Scientist: The target is a Mycolicibacterium transmembrane serine/threonine-protein kinase, possibly just one domain of it: MTKLTRRILGGCAAAVVVLTGAACTHSVEGSAVYAPEVPRDDLPLVKIAELRDLIPTADEARTVVEAPNLIYLLAYTKPDSLPPDMLSEPECASAVIPNDASAYRGSGYAAVYGRLADDLRSHRISTGVAAFAGAQEAHEWVTQQVDRWRDCTDRTLTISLNGQELQWKTSGPTRAEGVHVLLRRQEGTDYACSRGVAARSNVAADVLVCGRNPEAVNPQAGKLANLMLSKIGD

The starting design is an 85-residue minibinder: MKLKKILVEILLEALEDNPELDPEKVKKALKDYFDDEDLTENEIADAFYKELKKLYPKITLKKFKKIIKDIMRKIKIDFNVVKPD

Backbone model:
């Protein structure tokens, strides 16, 4: 009975489903060492109703992105998608928008909450958070986004909108303030956006920072993500 | 203030896909709700539902929900992918 739960179950004659295919004829040690990715959670879990408490105040956001006239426009509570055929490489939607529905599909997320802010000049941000069942799921979600972004970097992504084609050149992902960030710059302009993701406890931060200073947006996305996650346990 | 004006313009533009709706009647009815700069997505949706239902009492719940979803989606898409002027 206890031998069915042992880690050393290899390709043996047991009636249990074979875990290893072509390698089952090797030694009884057919299983790899399973070092789990360690989602440690010595912080409280964030409840769905508490997600909104993680969003920066208007003054906090203004300070981080250096935009004294920034105001929140609206909040969102559900993932969303770009329309079909709008993005030249649909698999890269998470590199372009926060709160992307394809990024959350199958992730086991419980809820999202975020807000859009604008200063009517050059600054736009999205401050989003997602709740998962536990820290492992939030961490795995962040890892999946970064892995997707690696397939979407160092290229031009085209957005087709209203008869126009908008060209975005991606670079990264890199780390800013310990946060995973991906830069996209609009071709022929000084306008750039940074996508940022990080996890803490059962929460993933999912941010966008746009402005006319391409060198500033990655650090600002990192600071926003960390600011939100630092509120956990308050 | 200025951001409320932009939101109204985006909402009116999205109504172009609903020719049975008169954009100027909708604009006039929504003016007081969009003077509040701190409205959430849900509060905007609730305000729009209240006014749209008054103006067009025969609009079905299904069509109304589609209109709201399309408007909110267009606002969020524009925000995420269009450089501001």
């Amino acid at each position: 009975m206890t031998k069915l739960t042992r880690r050393i179950l290899g390709g043996c004659a047991a009636a249990v489903v074979v875990l290893t295919g072509a390698a089952c004829t090797h030694s009884v040690e057919g299983s790899a060492v399973y070092a789990p990715e360690v989602p440690r959670d010595d912080l409280p879990l964030v409840k769905i109703a508490e997600l909104r408490d993680l969003i920066p105040t208007a003054d906090e956001a203004r300070t981080v992105v250096e935009a004294p006239n920034l105001i929140y426009l609206l909040a969102y509570t559900k993932p969303d998608s770009l329309p079909p055929d709008m993005l030249s490489e649909p698999e890269c939607a998470s590199a372009v928008i926060p709160n992307d529905a394809s990024a959350y599909r199958g992730s086991g997320y419980a809820a999202v909450y975020g807000r859009l802010a604008d200063d009517l000049r050059s600054h736009r941000i999205s401050t989003g958070v997602a709740a998962f069942a536990g820290a492992q799921e939030a961490h795995e979600w962040v890892t999946q986004q970064v892995d997707r972004w690696r397939d979407c970097t160092d290229r031009t992504l085209t957005i087709s909108l209203n008869g126009q084609e908008l060209q975005w050149k991606t670079s990264g992902p890199t780390r800013a303030e310990g946060v995973h960030v991906l830069l996209r710059r609009q071709e022929g302009t000084d306008y750039a956006c940074s996508r940022g993701v990080a996890a803490r406890s059962n929460v993933a931060a999912d941010v966008l920072v746009c402005g006319r200073n391409p060198e500033a947006v990655n650090p600002q996305a990192g600071k926003l993500a960390n600011l939100m996650l630092s509120k956990i346990g308050d | 203030m200025k951001l409320k004006k932009i939101l109204v313009e985006i909402l009116l533009e999205a109504l172009e896909d609903n020719p049975e709706l008169d954009p100027e009647k909708v604009k006039k009815a929504l003016k007081d709700y969009f003077d509040d700069e701190d409205l959430t997505e849900n509060e905007i949706a609730d305000a729009f539902y209240k006014e749209l239902k008054k103006l067009y009492p025969k609009i079905t719940l299904k069509k109304f929900k589609k209109i709201i979803k399309d408007i909110m989606r267009k606002i969020k898409i524009d925000f995420n992918v269009v450089k501001p002027d």

How does it sit?

Colleague: It has no well-defined position on the target. All the structures and binding effects here are computed, not measured.

Scientist: What does I44V+F79W do, in binder helices 3 and 4?

Colleague: Neither original residue has a reliable contact. The variant comes out behind in the prediction and remains unplaced, leaving no interface to explain why.

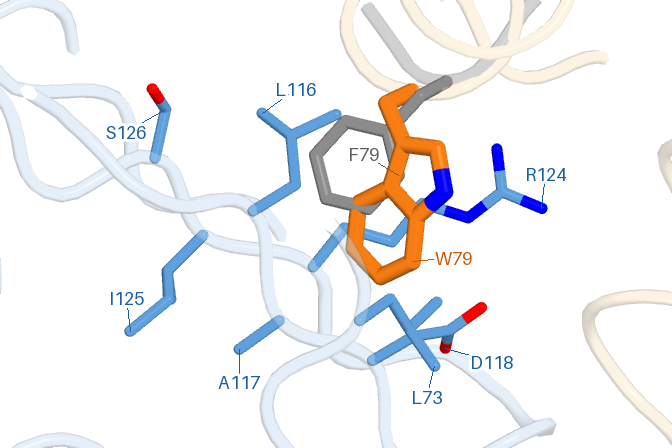
F79W near target Leu116 and Arg124, with the old side chain gray, the new one orange and target residues blue. Here and below, any dashes link polar atoms that lie close in one sampled model; the text follows the consensus of the predictions, so the two can differ.

Scientist: And M72V+V81Q, both in helix 4?

Colleague: Neither position has an established partner. Predicted binding is reduced, and shortening one side chain while making the other polar yields no settled pose.

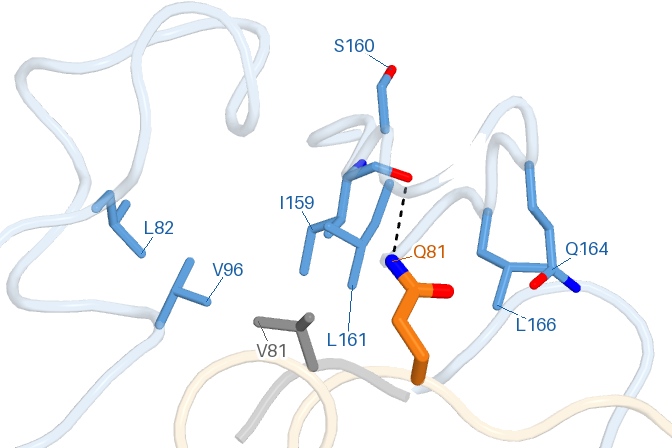
V81Q near target Leu82, Val96 and Ile159.

Scientist: What about V81W alone?

Colleague: Val81 has no dependable contacts, and replacing it is predicted to weaken binding. The large tryptophan ring leaves the placement uncertain.

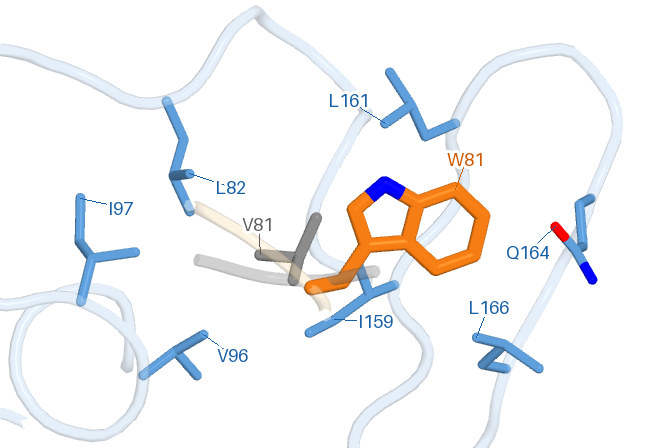
V81W near target Leu82, Ile97 and Ile159.

Scientist: How does L39F+D85E fare?

Colleague: Both are loop positions without defined partners. Predicted binding is essentially unchanged, and the pose stays unresolved.

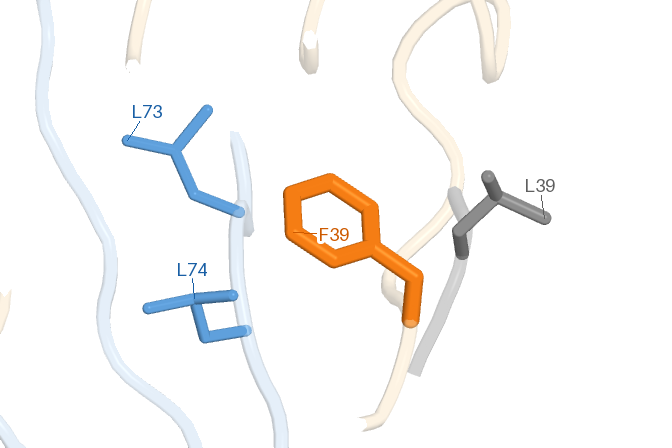
L39F near target Leu73 and Leu74.

Scientist: And L7E+E37D+M72R?

Colleague: These lie in helix 1, a loop and helix 4, none with trustworthy contacts. This is a poorer predicted binder, again unplaced. Charging two hydrophobic positions might disturb the fold.

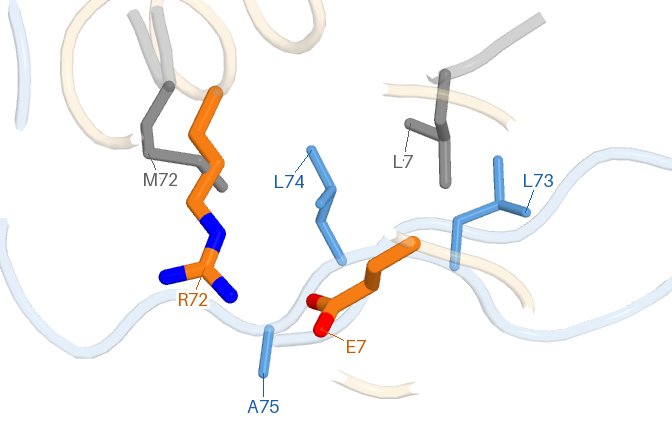
M72R and L7E, with target Leu73, Leu74 and Ala75.

Scientist: What about L3Q+E41Y+F79W, in helices 1, 3 and 4?

Colleague: The old residues have no known partners. The variant falls behind in the prediction, with no clear pose. Both variants containing Trp79 have lost, though neither isolates it.

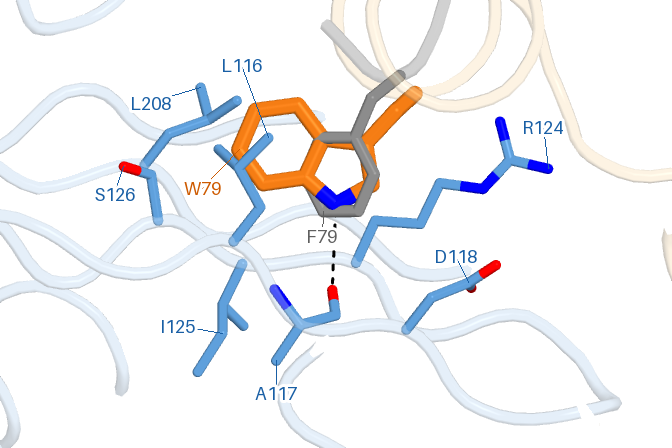
F79W near target Leu116, Asp118 and Arg124.

Scientist: What happens with N80Y in helix 4?

Colleague: Asn80 has no assignable contact. The edit is predicted to strengthen binding, and a definite pose appears. Tyr80 lies against target Ile97, Pro98 and Leu116 and hydrogen-bonds to target Asp80, with a backbone hydrogen bond to target Arg184. A ring with a polar tip probably anchors well on this mixed surface. This becomes the current lead.

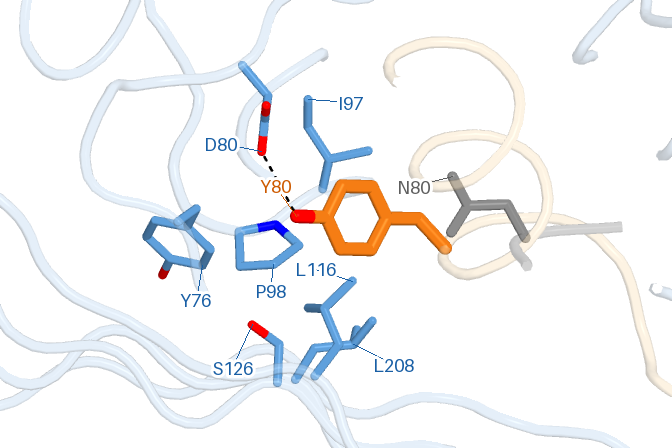
N80Y with the designs superimposed, showing target Asp80, Ile97, Pro98 and Leu116.

Scientist: What does R73K+F79T do to that helix?

Colleague: Binder Arg73 rests on target Pro83. Phe79 covers target Leu116, Ala117, Asp118, Arg124 and Ile125, with a backbone hydrogen bond to Arg124. The pair comes out ahead in the prediction and is kept. Lys73 only grazes target Ser81, and Thr79 retains just target Leu116 and Arg124. But the pose shifts: binder Lys27 reaches target Leu73 and Leu120 and forms a salt bridge with Asp118, while binder Glu41 moves away from the like-charged target Asp80. Smaller side chains may allow better seating overall.

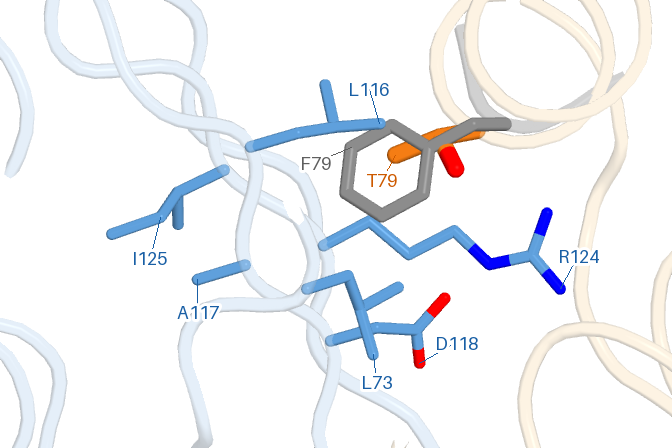
F79T near target Leu116, Asp118 and Arg124.

Scientist: And the loop edit K83A?

Colleague: Lys83 touches target Thr189 and Tyr191, close to the positive Arg212. Predicted binding stays about level, so the current lead stands. Alanine keeps the Tyr191 contact, and binder Val81 gains a backbone hydrogen bond to target Trp168. Relief from repulsion may offset the lost packing.

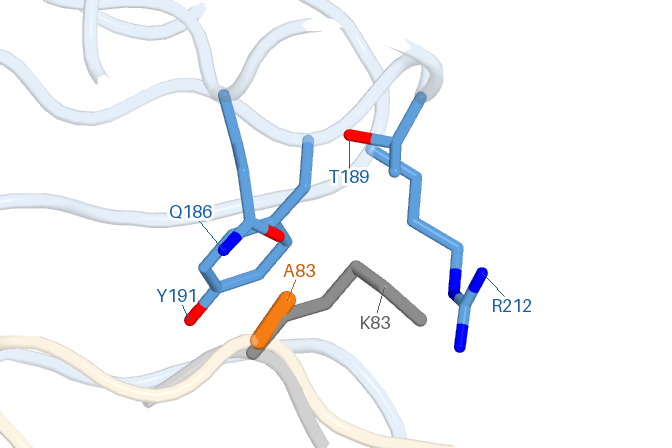
K83A near target Thr189, Tyr191 and Arg212.

Scientist: What about D38A, in another loop?

Colleague: Asp38 hydrogen-bonds to target Tyr113 and forms a salt bridge with target Arg115. Predicted binding is improved, and the edit carries forward. Ala38 nestles against target Tyr72, Leu74 and Ala75. A small nonpolar group apparently suits this strand well enough to outweigh the lost polar bonds.

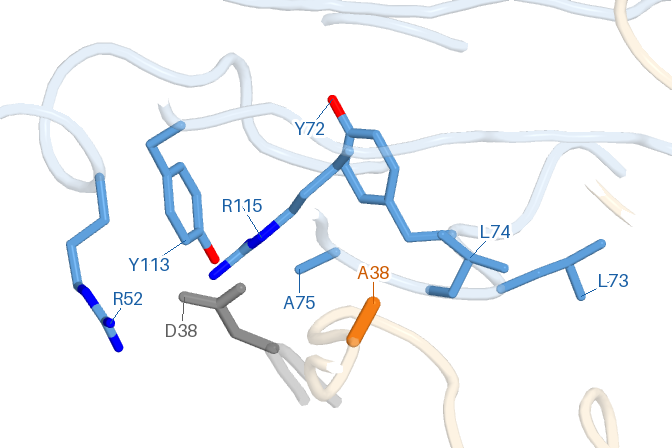
D38A near target Tyr72, Leu74, Ala75 and Arg115.

Scientist: How does D35V+P84Y do?

Colleague: Both are in loops. Asp35 brushes target Ile71, while Pro84 fits against target Arg121, Ser122, Arg124 and Tyr191, with a backbone hydrogen bond to Arg212. The pair is predicted to weaken binding. Val35 skims target Arg62, and Tyr84 keeps only target Arg121. Losing the compact proline's fit is the likelier cause, though the edits aren't separated.

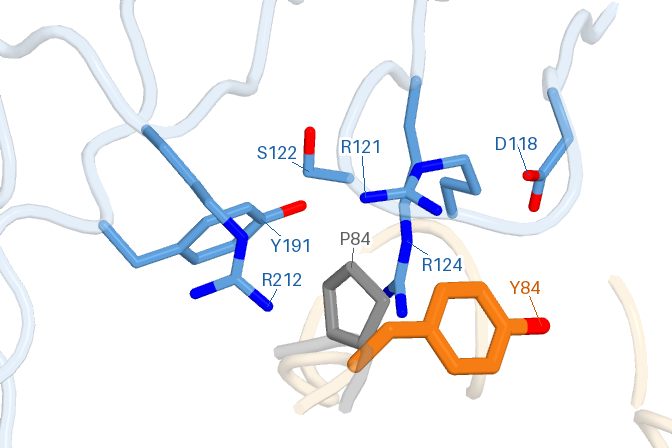
P84Y near target Arg121, Arg124, Tyr191 and Arg212.

Scientist: And D36S+A38L+K73R?

Colleague: Loop residue Asp36 touches target Ala58 and pairs with Arg62. Ala38 sits on the target's Tyr72 strand, and Lys73 meets target Pro83 and the Ser81 backbone. The result is a poorer predicted binder. Ser36 has no lasting contact, Arg73 repeats lysine's, and Leu38 adds target Leu73 and Arg115. Leucine might crowd the loop, but the contacts don't settle the cause.

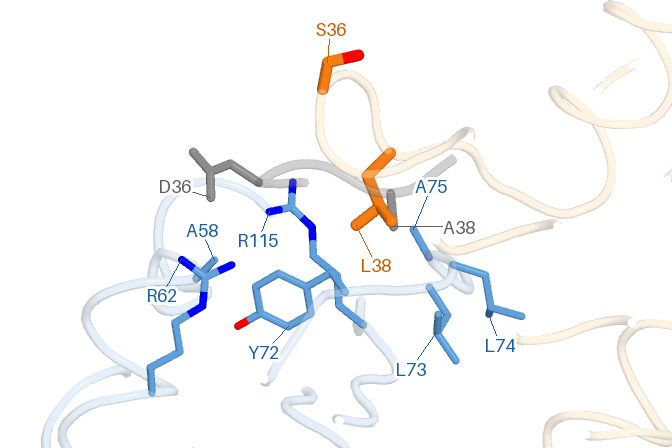
A38L and D36S, with target Arg62, Tyr72, Leu74 and Arg115.

Scientist: What about E20G+L39E+E43P?

Colleague: In the loops, Glu20 hardly reaches target Asn162, and Leu39 hydrogen-bonds to target Ala75, backbone to backbone. Glu43, in helix 3, has no steady partner. Predicted binding is sharply reduced, and the pose becomes uncertain. Proline may disrupt the helix, or a charge at 39 may unsettle the loop.

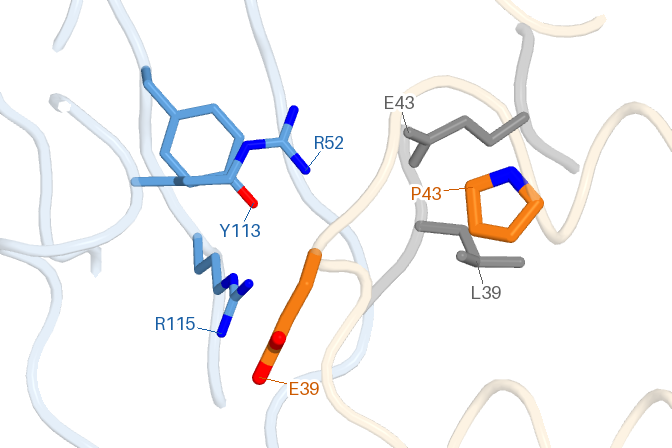
L39E and E43P superimposed on the earlier pose, with target Arg52, Tyr113 and Arg115.

Scientist: What does D36G+V81F+K83A do?

Colleague: Asp36 has its salt bridge to target Arg62, Val81 touches only target Ile159, and Lys83 meets target Thr189 and Tyr191. This is a better predicted binder and becomes the current lead. Gly36 lightly touches target Ile71 and Tyr72, and Ala83 keeps Tyr191. Phe81 reaches target Leu82, Val96, Ile97, Ile159, Trp168 and Arg184. Elsewhere, binder Lys73 gains a salt bridge to target Asp80, while Tyr80 loses its hydrogen bond there.

Filling that largely hydrophobic pocket plausibly helps, though Phe81 isn't isolated. Tryptophan may have lost earlier because it is too large, or because that binder lacked an anchor.

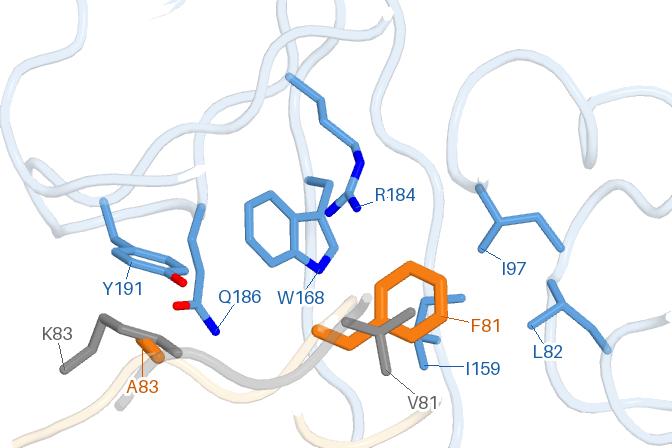
V81F and K83A, with target Leu82, Ile97, Ile159, Trp168 and Tyr191.

Scientist: And L39I+K76Q?

Colleague: Leu39 has its backbone bond to target Ala75. Lys76, in helix 4, lies across target Leu74 and Leu116 and pairs with Asp80. The variant comes out behind in the prediction. Ile39 adds a backbone bond to target Leu73, but Gln76 retains only Leu116, and binder Thr79 loses its backbone bond to target Arg124. Giving up lysine's charge and reach may explain the decline.

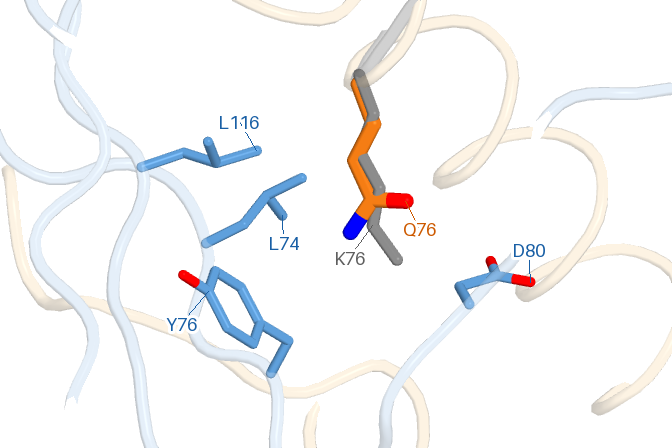
K76Q near target Leu74, Asp80 and Leu116.

Scientist: Which design is best overall?

Colleague: The one carrying D36G+D38A+R73K+F79T+N80Y+V81F+K83A, with a confident modelled interface and far better predicted binding than the start: MKLKKILVEILLEALEDNPELDPEKVKKALKDYFDGEALTENEIADAFYKELKKLYPKITLKKFKKIIKDIMKKIKIDTYFVAPD

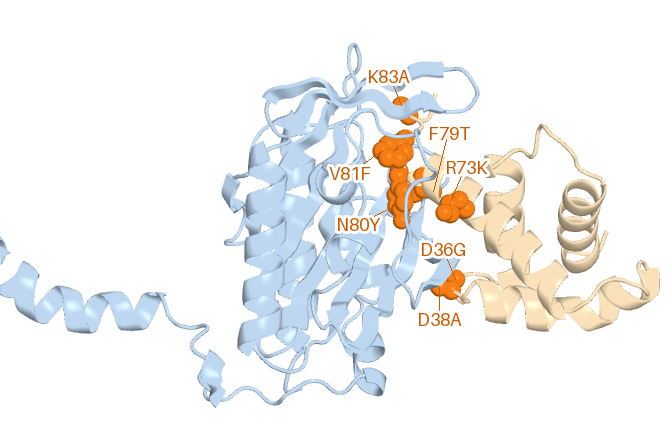
The final complex, with the target pale blue, the binder pale orange and changed side chains as orange spheres.

Scientist: What does this target want from a binder?

Colleague: The predictions favor an interface carried by helix 4 and the following loop: tyrosine at binder position 80 against target Ile97 and Pro98, phenylalanine at 81 beside target Ile159 and Trp168, and proline at 84 near target Tyr191. Threonine suffices at 79, where the backbone bonds to target Arg124. Lysines at 73 and 76 complement target Asp80, and one at 27 complements Asp118. Alanine at 38 and the backbone at 39 hold the target's strand around Ala75.

The predictions discourage enlarging 38 or 84, neutralizing 76, and combining a charge at 39 with proline in helix 3, although each warning comes from variants with several edits.